User: The target is a DUF222 domain-containing protein from Curtobacterium.

Target sequence: MTEEHAHHRPEDDAARLGLVVVGEAAALHSGDDASLDASEQNIRETVDDLVDEPLTDRQEEVVERLAAAGGTLTAGLSGALAATTDRSVDDVLGGAARSVVWQQRLSQEREDAGRQQPEHQDDDGRGEG

Starting binder: MAKKKKKALLAELKKKKKALEIILLIIIAVILLAAALMSESGSIDDKEVRKHIKKFIKAADEAAKEFDED

Advisor: Every structure here, and every verdict on whether a change strengthens, weakens or maintains binding, comes from computation rather than measurement.

User: The first trial changes the binder by A29V, A34M, A60V and E66R. The alanines only graze the target, while Glu66 touches the target's Val62 and forms a salt bridge with its Arg58. What happens?

Advisor: The variant is predicted to bind more weakly, with no reliable pose, so the start remains the reference. Charge repulsion or crowding could be responsible.

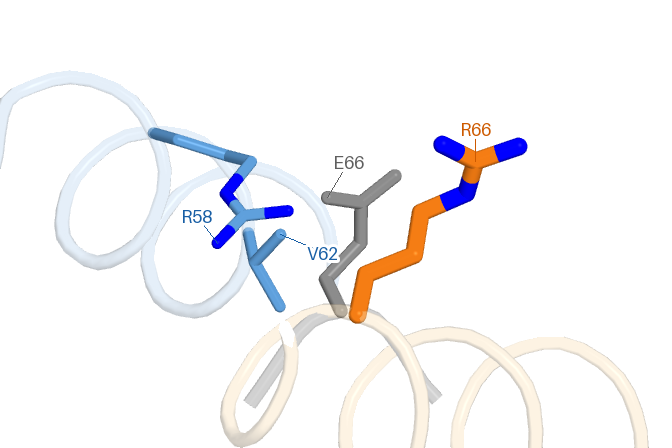
E66R near the target's Arg58 and Val62, with the old side chain gray, the new one orange and target residues blue. Dashes in these pictures mark polar contacts in a single prediction; some don't hold up in repeat predictions, and the text doesn't count them.

User: What about H52N with E66K? His52, in the binder's second helix, rests on the target's Thr72 and Leu73.

Advisor: Predicted binding is again weaker, and the pose uncertain. Both trials put a positive charge near the target's Arg58, a plausible cause that neither isolates.

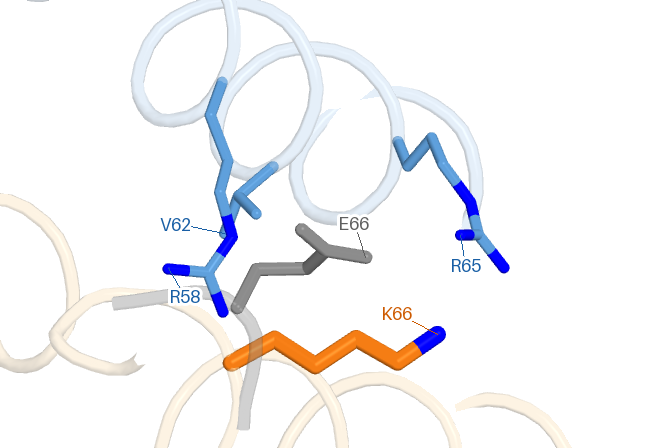
E66K near the target's Arg58, Val62 and Arg65.

User: And K18R with D70Q? Lys18, in the first helix, pairs with the target's Asp52, and the terminal Asp70 brushes its Arg58.

Advisor: This design is predicted to bind more tightly and becomes the reference. Arg18 forms a salt bridge with the target's Asp13 and a hydrogen bond to its Leu50 backbone, while Gln70 has no lasting contact. Arginine's several hydrogen-bond donors may help.

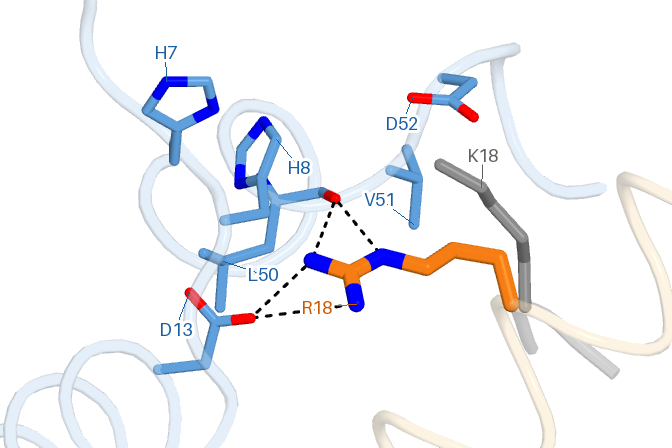
K18R near the target's Asp13, Leu50 and Asp52.

User: Next come I22L and L37I. Ile22 touches the target's Leu50 and Val51, and Leu37 its Leu77, Ser78, Leu81 and Ala96.

Advisor: The pair is predicted to bind more weakly and is dropped. Both keep their partners and Ile37 adds the target's Val92, though the binder's Ile44 loses target Leu77. These small shifts offer no clear explanation.

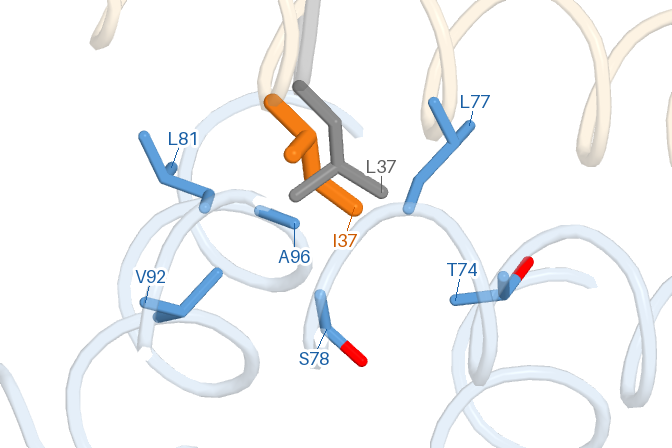
L37I near the target's Leu77, Leu81, Val92 and Ala96.

User: Suppose those two return with E21R and F67V? Glu21 grazes the target's Pro10, and Phe67 lies against its Gln59.

Advisor: Now tighter binding is predicted, and all four enter the reference. Arg21 bonds to the target's His8 backbone and pairs with its Asp13, while the binder's Arg18 switches to target Glu53. Leu22 gains the target's Val63, and Val67 meets its Val62. E21R, F67V or both evidently tip the balance, perhaps through better charge matching.

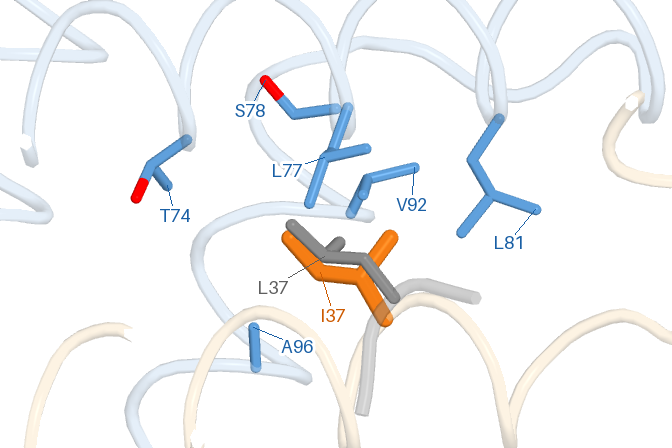
L37I near the target's Leu77, Ser78, Leu81 and Ala96.

User: What does E12N do? Glu12 has no stable contact with the target.

Advisor: Predicted binding is about the same, so the reference stays. Asn12 also sits clear of the interface, which probably explains the indifference.

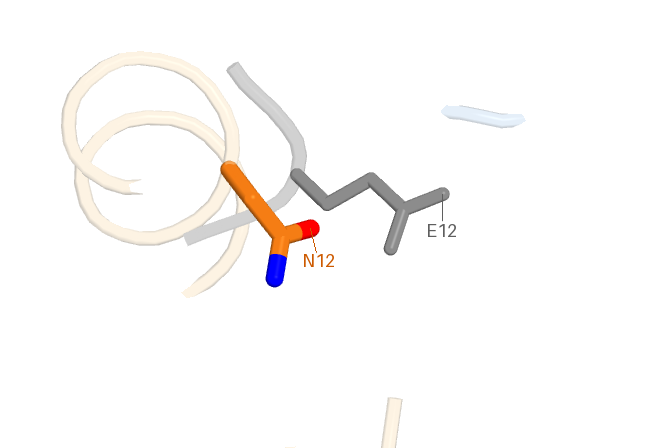
E12N, with no target residue close enough to draw.

User: How about L25K, A29R and E40Y? Leu25 touches the target's Pro10 and Asp13, Ala29 its Leu17, and Glu40 pairs with its Arg87.

Advisor: They are predicted to bind far more weakly, leaving no dependable pose. Two long, charged side chains beside a largely nonpolar patch could be costly, as could losing the salt bridge.

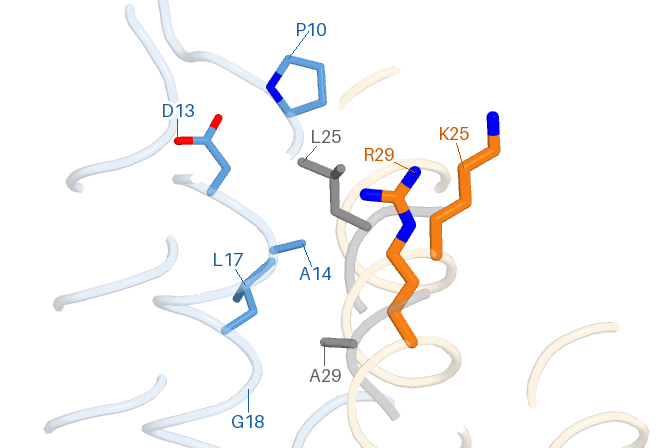
L25K and A29R laid onto the earlier pose, near the target's Pro10, Asp13, Ala14 and Leu17.

User: And A19V, L25A, L33F and E66F? Ala19 meets the target's Gln59, and Leu33 nestles among its Gly18, Val21, Val22, Ala96 and Val100. Leu25 is as before, and Glu66 pairs with target Arg58 and Arg65.

Advisor: Much weaker binding is predicted, without a trustworthy pose. Phenylalanine may overfill Leu33's pocket, but the set also trims Leu25 and removes Glu66's charge, so the blame is unresolved.

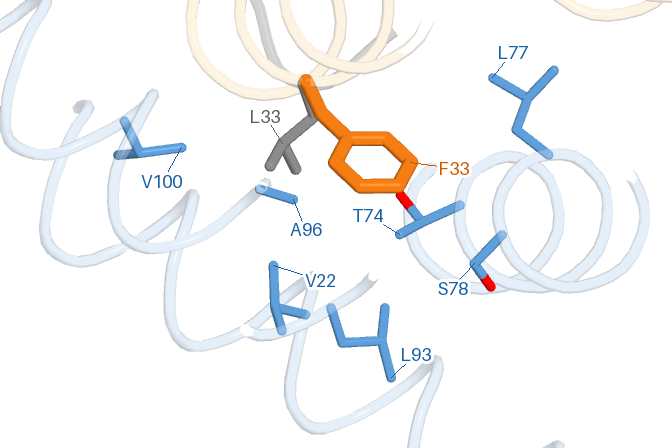
L33F near the target's Val22, Thr74, Ala96 and Val100.

User: What of L32Q alone? Leu32 just skims the target's Val100 and Gln103.

Advisor: It is predicted to bind more tightly and joins the reference. Gln32 makes no persistent contact, although the binder's Glu40 now touches target Leu81. A polar residue may suit this exposed edge, but the contacts say little about why.

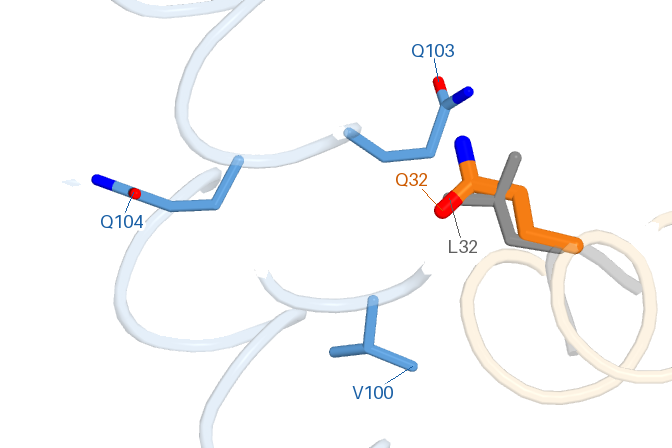
L32Q near the target's Val100, Gln103 and Gln104.

User: Then K16L, L33A and V67A? Lys16 brushes the target's Gln59, Leu33 fills its pocket, and Val67 touches target Val62.

Advisor: The model has this one binding far more weakly, with no settled pose. The two alanines likely leave hydrophobic surfaces unfilled.

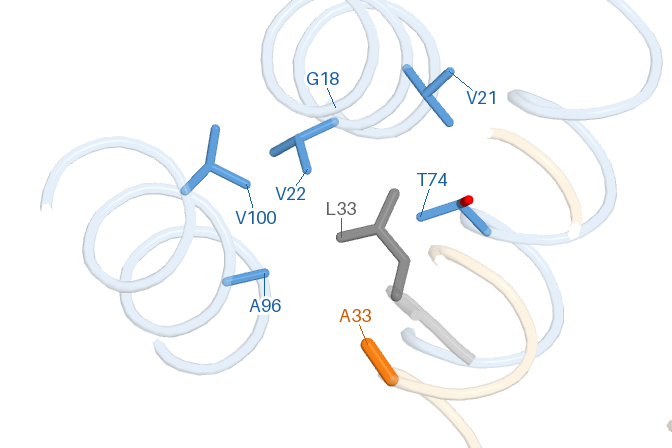
L33A near the target's Val21, Val22, Ala96 and Val100.

User: What about F56W and Q70M? Phe56 covers the target's Leu66, Ala69, Gly70 and Leu73, and Gln70 now rests on its Arg58.

Advisor: These are also predicted to bind far more weakly. Trp56 keeps the same partners, Met70 adds the target's Gln59, and the binder's Glu40 loses target Leu81. The larger ring may fit poorly, but the contacts don't account for so large a drop.

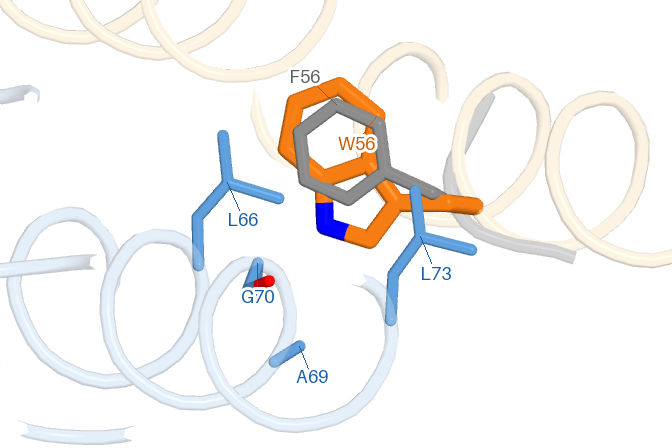
F56W near the target's Leu66, Ala69, Gly70 and Leu73.

User: And E48F with H52Q? Glu48 has no regular partner, while His52 touches the target's Leu73.

Advisor: The pair is predicted to bind more tightly, making a new reference. Phe48 settles on the target's Gly76 and Ala80, whereas Gln52 only grazes its Leu73. Those small target residues plausibly offer a flat seat for a ring, though neither change is tested alone.

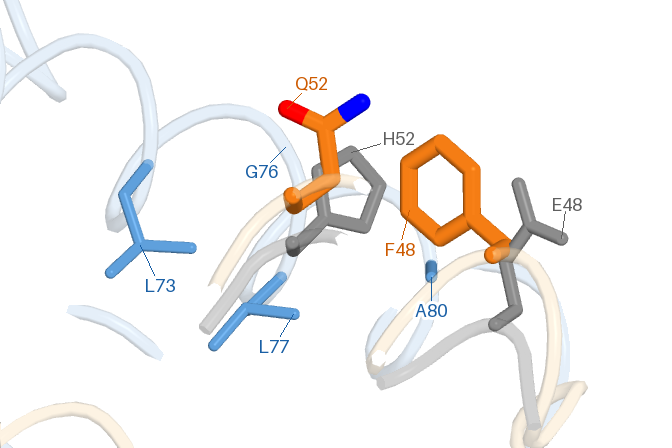
H52Q and E48F near the target's Leu73, Gly76, Leu77 and Ala80.

User: Now Q32V, A36V, A60K and E66R? Gln32 and Ala36 skim the target's Gln103 and Ser99 respectively, Ala60 touches its Leu66, and Glu66 still pairs with its Arg58.

Advisor: Far weaker binding is expected, and no convincing pose emerges. Reversing the charge at 66 is again suspect, as is placing lysine against the target's Leu66.

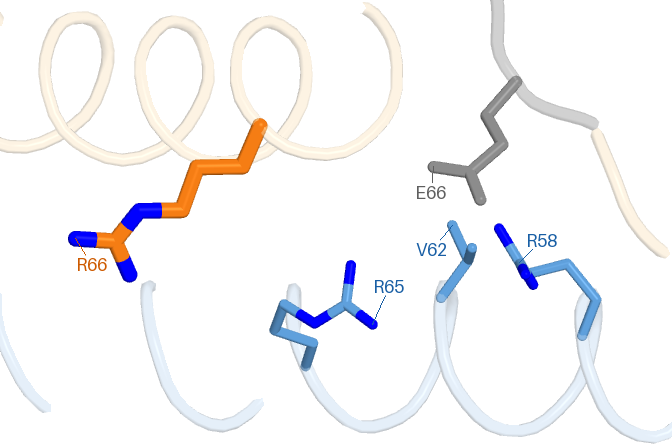
E66R laid onto the earlier pose, near the target's Arg58, Val62 and Arg65.

User: How do R21F, I23Y, A29L and E40D fare? Arg21 lies loosely by the target's His8 and Pro10, and Ala29 by its Ala14, Leu17 and Gly18. Ile23 touches target Leu66, and Glu40 target Leu81 and Arg87.

Advisor: They are predicted to bind much more weakly, with the pose unresolved. Added bulk may hold the helix off the target. Every enlargement of Ala29 has come in a weaker design, though always with other changes.

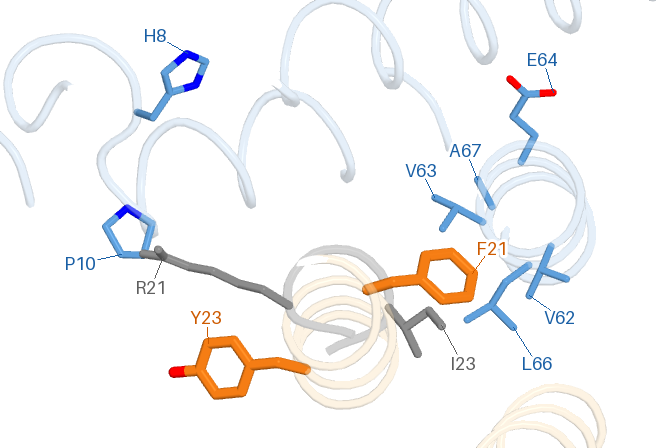
I23Y and R21F laid onto the earlier pose, near the target's His8, Pro10, Val63 and Leu66.

User: What about L33T and I53G? Leu33 occupies the pocket by the target's Val22 and Val100, and Ile53 touches its Leu73.

Advisor: The prediction is far weaker binding. Both new residues scarcely reach the target, suggesting lost hydrophobic packing, and glycine may also loosen the binder's second helix.

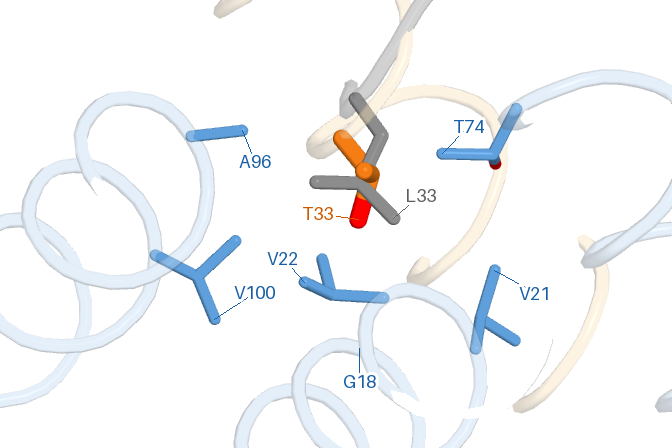
L33T near the target's Val21, Val22, Ala96 and Val100.

User: And A60F by itself? Ala60 sits against the target's Leu66.

Advisor: It is predicted to bind more weakly. Despite its size, Phe60 only brushes that leucine, so the ring probably cannot fit where the methyl group does.

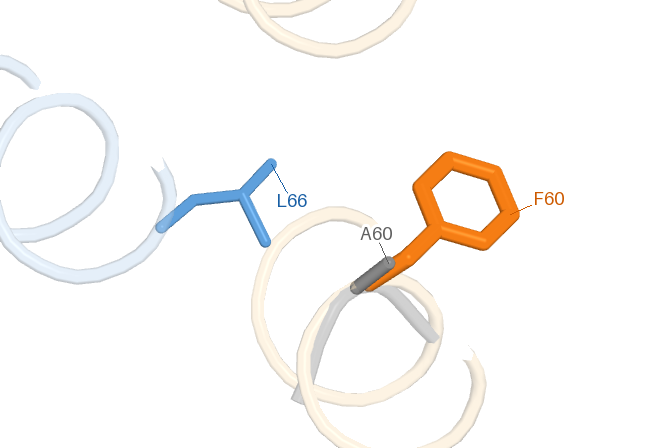
A60F near the target's Leu66.

User: What of K16S, S41L and V49L? Lys16 grazes the target's Gln59, the loop residue Ser41 skims its Leu81, Thr84 and Thr85, and Val49 touches its Leu77.

Advisor: Weaker binding is predicted. Ser16 makes no steady contact, Leu41 packs against the target's Ala80 and Leu81, and Leu49 keeps its Leu77. The added packing leaves the decline unexplained.

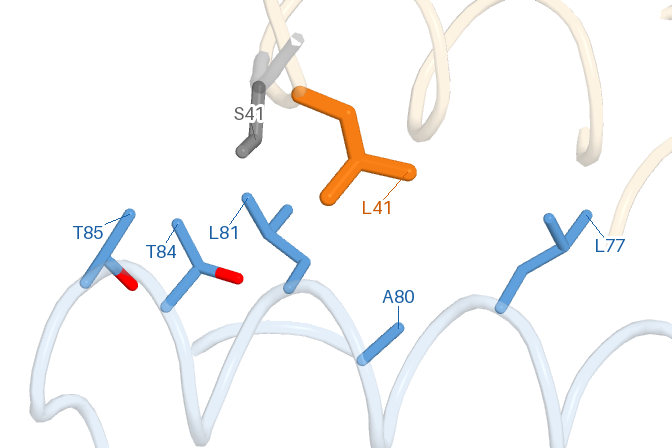
S41L near the target's Ala80, Leu81, Thr84 and Thr85.

User: And K14R, K17R and V30S? Neither lysine holds a target contact, while Val30 touches the target's Val21, Gly70 and Leu73.

Advisor: This set is predicted to bind more tightly and becomes the reference. The arginines find no steady partner and Ser30 only grazes the valine's neighbors, so the contacts don't explain the gain. Relieved crowding or attraction to the acidic target might contribute.

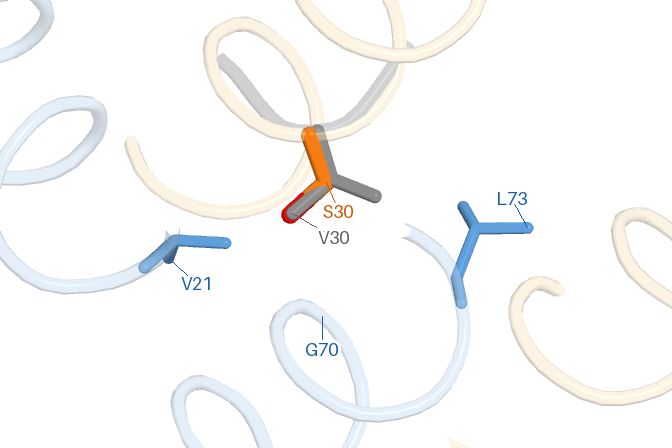
V30S near the target's Val21, Gly70 and Leu73.

User: Which design is best overall?

Advisor: That last one, predicted to bind far more tightly than the start, with a confidently modelled interface. It carries K14R, K17R, K18R, E21R, I22L, V30S, L32Q, L37I, E48F, H52Q, F67V and D70Q.

Final sequence: MAKKKKKALLAELRKKRRALRLILLIIIASIQLAAAIMSESGSIDDKFVRKQIKKFIKAADEAAKEVDEQ

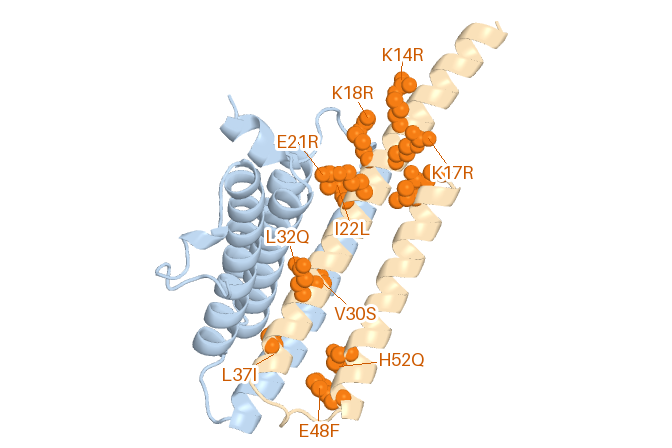
The final complex, with the target pale blue, the binder pale orange and changed side chains as orange spheres.

User: So what does this target want from a binder?

Advisor: The predictions favor a hydrophobic core, with medium aliphatic side chains at binder positions 22, 23, 25, 26, 33 and 37, notably Leu33 in the pocket by the target's Val22 and Val100. On the second helix, they favor Phe48 and Phe56 over the target's Gly76 and Gly70, and Val49 against its Leu77.

Around that core, they favor complementary charges: the binder's Arg18 and Arg21 facing target Glu53 and Asp13, its Glu40 facing Arg87, and its Glu66 facing Arg58 and Arg65. Position 32 does better with glutamine than leucine.

They disfavor enlarging the binder's Ala29 or Ala60, replacing Leu33 with larger or smaller residues, and making position 66 positive. Of those warnings, only the one for Ala60 is backed by a single change tested alone.